# Tuning a nanobody against Salmonella GhoS

The target is the endoribonuclease GhoS from Salmonella enterica: MNINTYIITFNDISNLPVKTAVLDAVLLPEGFSKIIADSYGIPRQLPLGSYAVINTMSKSGTERMIKFVCSKNLSIEPEFKTTLRDDYIF

The starting binder is a 121-residue nanobody: QVQLQESGGGLVQAGGSLRLSCAASRSISSFNSMNWYRQPPGMQRELVATIPSYGITDYADSVKGRFTISRDRARNTVYLQMNSLKPEDTGVYYCNAARFNAAGGRTYEYWGQGTQVTVSS

This is the structural model for those sequences.
Amino acid sequence: MNINTYIITFNDISNLPVKTAVLDAVLLPEGFSKIIADSYGIPRQLPLGSYAVINTMSKSGTERMIKFVCSKNLSIEPEFKTTLRDDYIF
Amino acid sequence: QVQLQESGGGLVQAGGSLRLSCAASRSISSFNSMNWYRQPPGMQRELVATIPSYGITDYADSVKGRFTISRDRARNTVYLQMNSLKPEDTGVYYCNAARFNAAGGRTYEYWGQGTQVTVSS
């Protein structure tokens, strides 16, 4: 268990019951970012519906956090993928 | 600068309990997470429990169900309740506060001096 950087990609974002601007308003204050430094330290803009987070949580813990934030603030249970930054293809 | 002070360590028999405390010199709400690490004798320091600002906790597999991290924001204090202690839980326990910068890919960490926990068999 370490400090990790995860990339969260929400599936089928055009069919989400909320607009991406609403998702931004909920996730960005919780420490998510639409820009993340790659493994070489270069800032990379993530595609629409993808967010980065640096945290001290496991992958499963991070997924619980995302479900909690989405359920609490938006009353939704979205589908998403969680990828370690080092495994993410920019 | 941030100062973190651990207390509550000591010697305990296997199966016993201890509660560690970490007092912070600044509001613990200003960090992205508050954490407990431990360093067993002759081993690398490992993260055992984390409480991020949004409150969803996580634990190392070796301590799940036995350890509980909590916080008191009014007292700027983080706790680690350790139950059903085993000899392998022996080590120096460190409080840690972390801030993260995703765009810059940077982490900022602050450490306490540590408190010794010894679990006798």

The nanobody's CDR1 and CDR2 meet a GhoS loop, T56 to S58, and CDR2 extends to the helix bearing R64, M65 and F68. CDR3 lies against the target's I3 and its strand residues I35, A37, I54 and N55. Numbering is sequential along each chain, without an antibody scheme.

Every structure and binding outcome here is computed, not measured. Each candidate makes one substitution in the current lead, which is initially the starting binder.

## N101T

Predicted affinity for GhoS drops after N101T. Both asparagine and threonine at this CDR3 position only graze the target's I54. Nearby, binder A102 loses its backbone hydrogen bond with target A37, while binder I56 gains contact with target R64. The branched threonine may disturb the loop's shape.

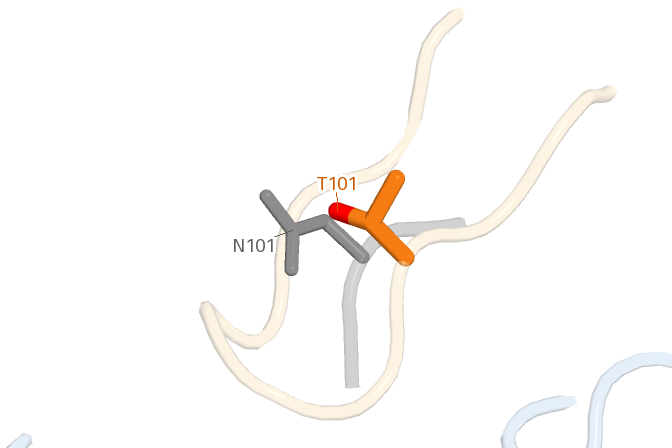
N101T, with no target residue close enough to draw; close-ups show the old side chain in gray, the new in orange and target residues in blue. Dashes in these pictures mark polar contacts in a single prediction; the text counts only contacts that most of the models share.

## F100M

F100M is predicted to bind more weakly than the current lead. The CDR3 phenylalanine rests against target I3, I54 and N55, whereas the methionine candidate cannot be placed reliably. A flexible chain is probably a poor replacement for that broad, flat ring.

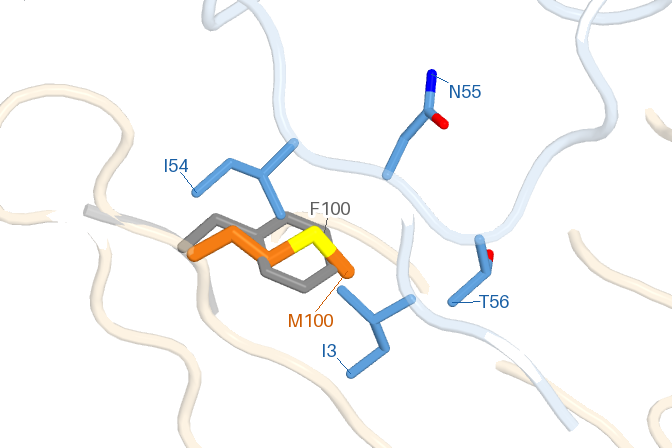
F100M beside target I3, I54, N55 and T56.

## F100Y

Compared with the current lead, the F100Y binder shows a predicted loss of affinity. Tyrosine keeps the ring, yet its binding geometry is uncertain. The added hydroxyl may lack room or a polar partner near the target's I3 and I54.

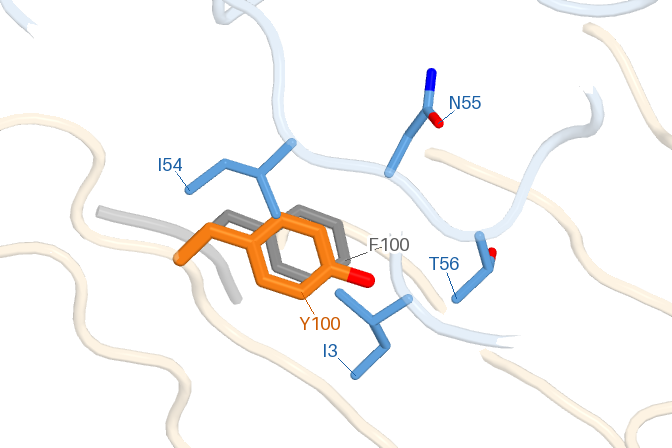
F100Y with target I3, I54, N55 and T56.

## D58L

D58L seems to diminish affinity sharply in the model. This CDR2 aspartate touches target M57, hydrogen-bonds to the side chain and backbone of S58, and forms a salt bridge with R64. Leucine can supply none of that polar chemistry, and no dependable binding mode emerges.

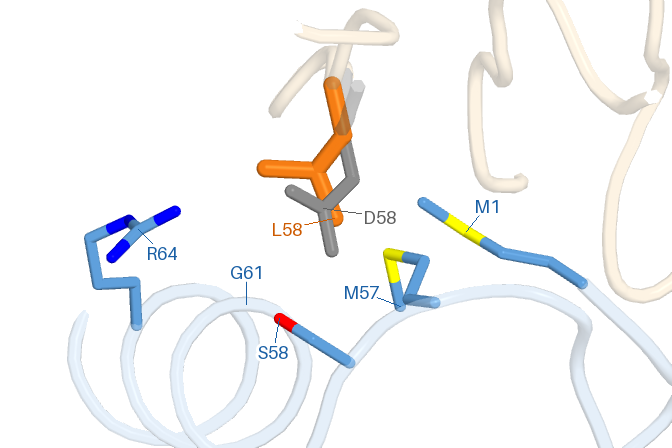
D58L among target M1, M57, S58, G61 and R64.

## D58P

Computed affinity falls steeply after D58P, again without a trustworthy complex. Proline removes the carboxylate and also constrains the backbone. The loss it shares with leucine suggests that the polar links to target S58 and R64 matter most.

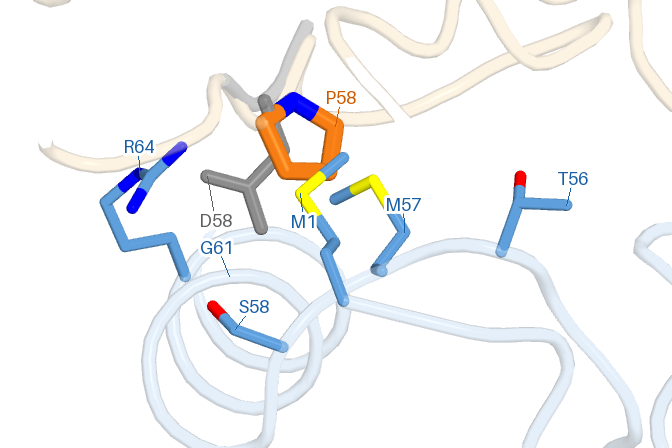
D58P laid onto the earlier design's pose, with target M1, T56, M57, S58, G61 and R64.

## E109Y

Against the current lead, E109Y is predicted to be far weaker. The CDR3 glutamate leans on target I3, but with tyrosine the binder's position becomes uncertain. A bulky ring may not fit beside the target's N-terminus.

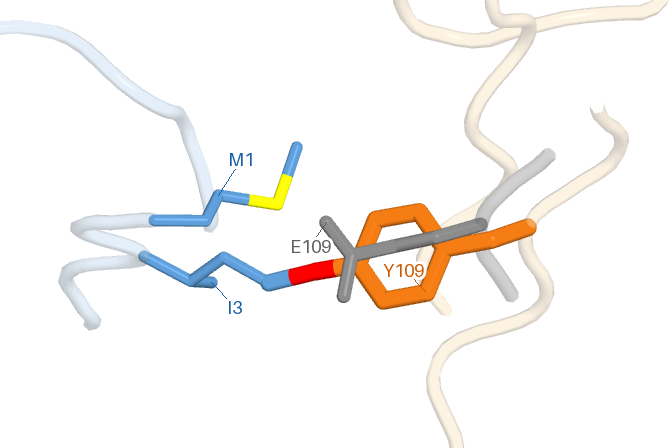
E109Y near target M1 and I3.

## E109Q

The binder carrying E109Q shows a predicted gain in affinity and becomes the current lead. Glutamine keeps the contact with target I3 and adds M1, while binder I56 picks up target M65. A neutral amide of about glutamate's size plausibly sits more comfortably against these nonpolar side chains.

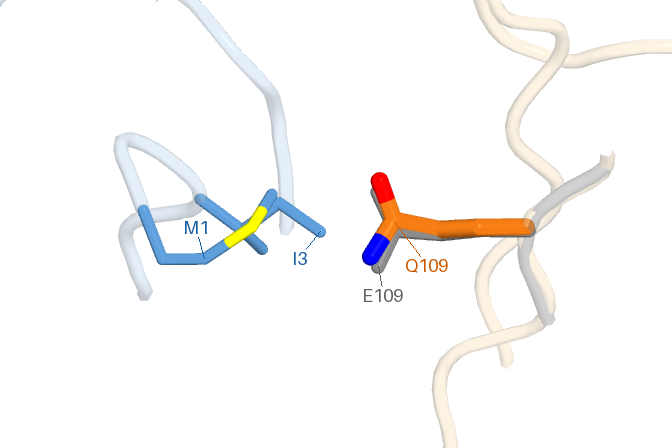
E109Q beside target M1 and I3.

## T50H

T50H appears to cut predicted affinity severely. The CDR2 threonine sits against target T56 and hydrogen-bonds to it, while the histidine candidate has no reliable placement. Histidine can form hydrogen bonds too, but its ring is probably too large here.

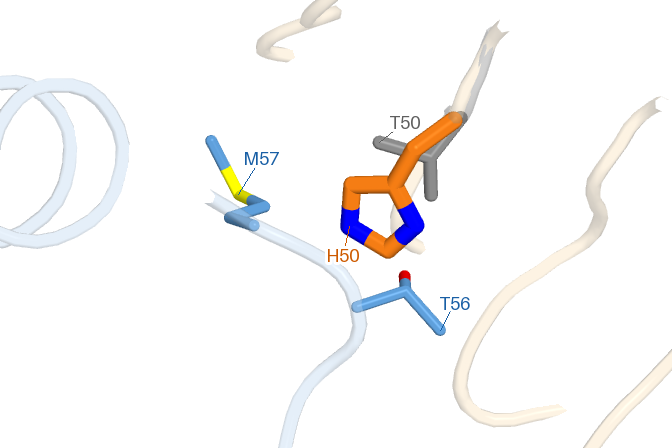
T50H laid onto the earlier design's pose, with target T56 and M57.

## N101L

Modelled affinity is essentially unchanged after N101L, so the current lead stays. Leucine, like asparagine, merely brushes target I54. The backbone bond from binder A102 to target A37 disappears, as it does with threonine, so losing that bond cannot by itself explain the N101T result.

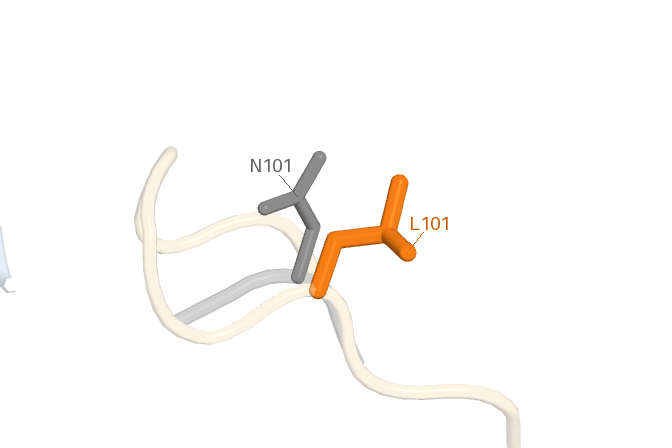
N101L, with no target residue near enough to be drawn.

## A103T

A103T and the current lead are predicted to be about equivalent. Alanine and threonine both touch target I35 from CDR3, and the new hydroxyl finds no partner on GhoS. The extra bulk seems tolerated, but the substitution is not kept.

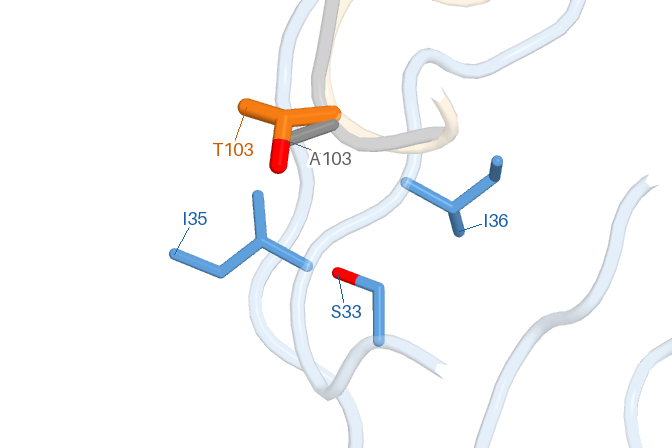
A103T with target S33, I35 and I36.

## F100I

Relative to the current lead, F100I brings a large predicted loss of affinity. Isoleucine still reaches target I54 but gives up I3 and N55. Hydrogen bonds from binder S33 to target T56 and from binder A102 to target A37 also vanish. Together with methionine and tyrosine, this points to a site suited to an unsubstituted aromatic ring.

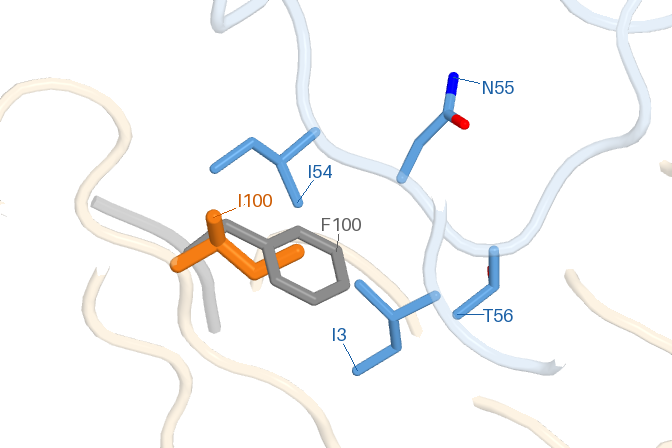
F100I among target I3, I54, N55 and T56.

## I56V

I56V seems to leave predicted affinity intact and is not carried forward. The shorter CDR2 side chain still meets target M57, M65 and F68, so isoleucine's extra carbon apparently adds little on this hydrophobic patch.

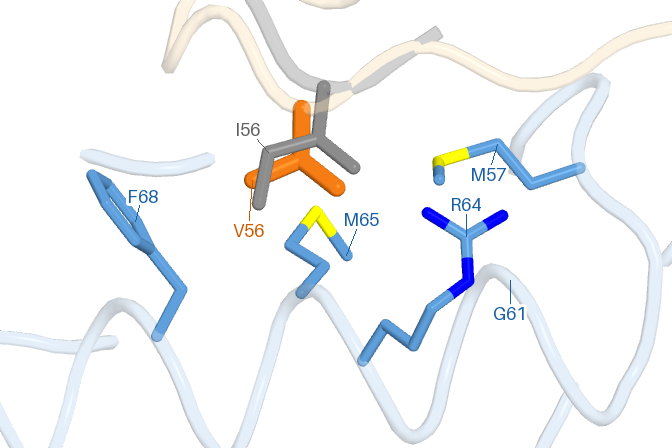
I56V with target M57, G61, R64, M65 and F68.

## T50F

Predicted affinity is greatly reduced after T50F. Phenylalanine cannot make threonine's hydrogen bond to target T56, and the complex is too uncertain to interpret. A polar ring and a nonpolar ring now fare similarly here, which suggests a shortage of space.

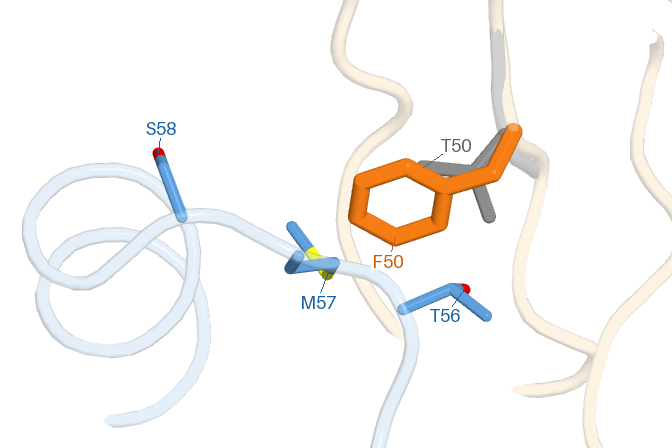
T50F laid onto the earlier design's pose, with target T56, M57 and S58.

## Q109H

Q109H comes out weaker than the current lead in the prediction. Histidine retains target I3 but loses M1. Over in CDR1, S33 and N35 lose their hydrogen bonds to target T56, and N35 no longer rests against it. As with tyrosine, a rigid ring may fit poorly, here perhaps shifting the whole binder.

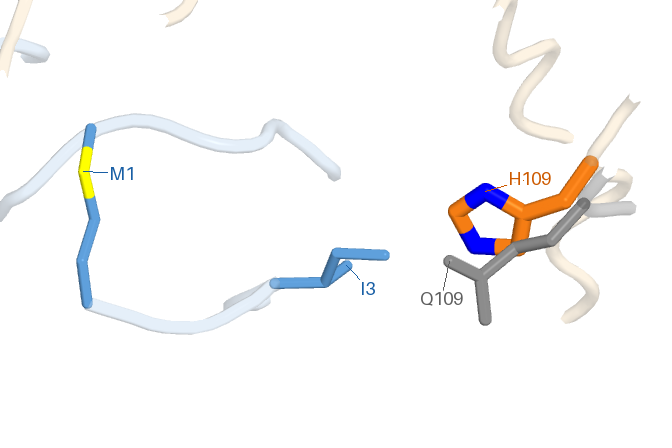
Q109H near target M1 and I3.

## I56M

Next to the current lead, the I56M binder is expected to lose affinity. Methionine keeps target M57, M65 and F68 and even adds R64, so the contacts do not explain the drop. Compact, branched isoleucine and valine may pay less to settle into place than a flexible chain does.

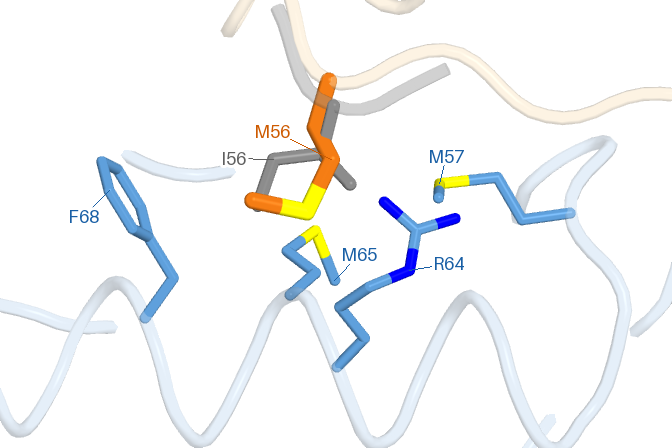
I56M against target M57, R64, M65 and F68.

## G105D

G105D seems to enhance affinity in the model, and this candidate becomes the current lead. The CDR3 glycine only skims target A37, whereas aspartate rests against it and forms a salt bridge with R85. That charge pairing likely outweighs what is lost: binder A102's backbone bond with target A37 and binder A103's contact with target I35.

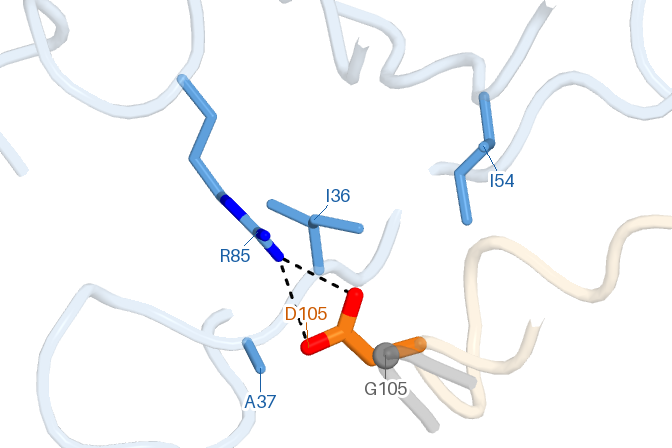
G105D with target I36, A37, I54 and R85.

## N35L

Computed affinity is much lower after N35L. In the current lead, this CDR1 asparagine makes only faint contact with target T56. Leucine presses closer, but binder S33 loses its hydrogen bond to T56, binder T50 its packing there, and framework L47 its contact with target N2.

Binder S53 gains a hydrogen bond to target E30, and binder Y54 reaches E30 and F68, without making up the deficit. Leucine probably disrupts the polar cluster around T56.

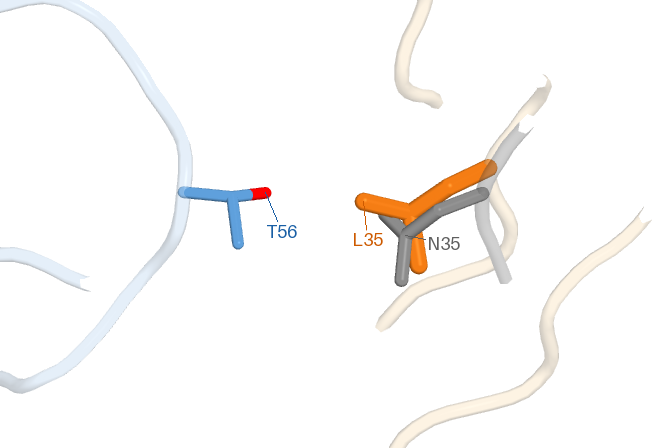
N35L beside target T56.

## P52N

P52N is predicted to be stronger than the current lead and replaces it. The CDR2 proline sits against target M57, while asparagine only grazes M57 and M65. Binder S53 now hydrogen-bonds to target E30, and binder Y54 meets E30 and F68. Binder L47, D105 and Q109 lose contact with target M1, A37 and I3, respectively.

Removing proline may let CDR2 settle differently. The same new contacts appear with N35L, so they probably help only while the binder's hold on target T56 survives.

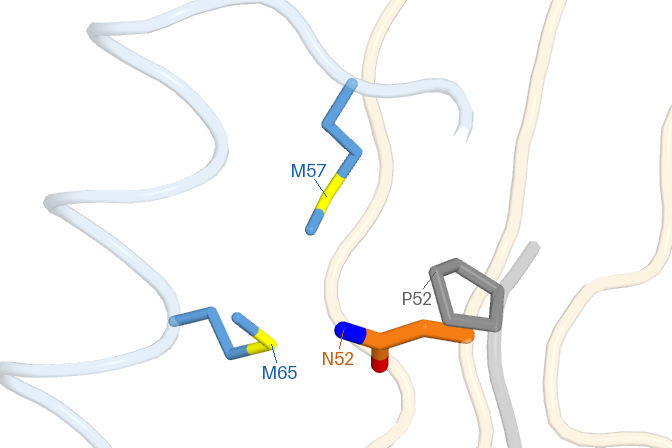
P52N near target M57 and M65.

## A98I

Compared with the current lead, the A98I binder shows a steep predicted loss of affinity. This CDR3 alanine has no consistent target contact. Isoleucine reaches target I3, and binder N52 and I56 gain contact with target M57. However, binder S33 loses its hydrogen bond to target T56, binder N35 its packing there, and binder Y54 its contact with target M65. The added bulk may nudge the binder off its seat.

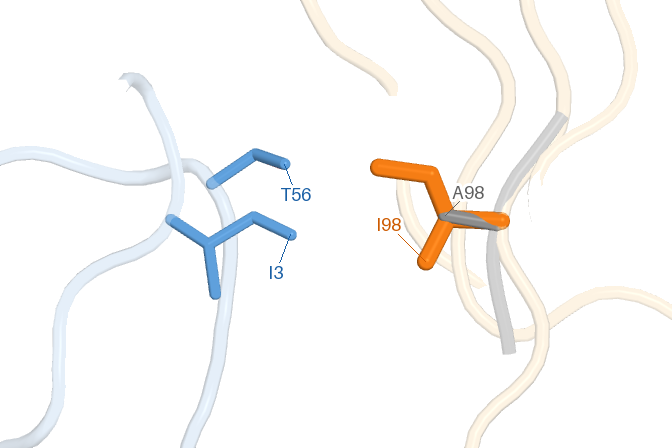
A98I with target I3 and T56.

## P52N+G105D+E109Q

The best design overall carries P52N+G105D+E109Q: QVQLQESGGGLVQAGGSLRLSCAASRSISSFNSMNWYRQPPGMQRELVATINSYGITDYADSVKGRFTISRDRARNTVYLQMNSLKPEDTGVYYCNAARFNAAGDRTYQYWGQGTQVTVSS

It is predicted to bind far more strongly than the starting nanobody, with a confidently modelled interface.

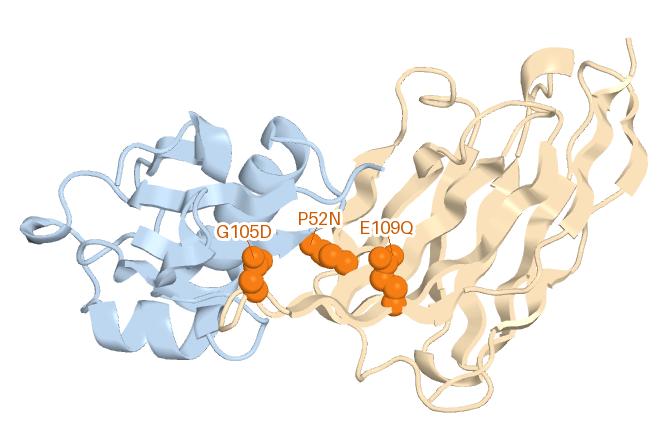
The whole final complex, with the target in pale blue, the binder in pale orange and side chains that differ from the start as orange spheres.

## What GhoS wants from a binder

The predictions favor small polar side chains around target T56, supplied by binder S33, N35 and T50. They also favor aspartates at binder 58, facing target S58 and R64, and at binder 105, facing R85.

For packing, they prefer phenylalanine at binder 100 against target I3, I54 and N55, and isoleucine or valine at binder 56 against M65 and F68. Binder Y54 shares that helix surface. Asparagine is preferred over proline at 52, apparently helping S53 and Y54 reach target E30. Glutamine does best of the residues tried at 109, although it has no steady target contact in the final model.

The predictions argue against rings at binder 50 and 109, leucine at 35, extra bulk at 98, methionine at 56, threonine at 101, and replacing D58 or F100. Above all, they disfavor trading the hydrogen bonds around target T56 for more hydrophobic contact.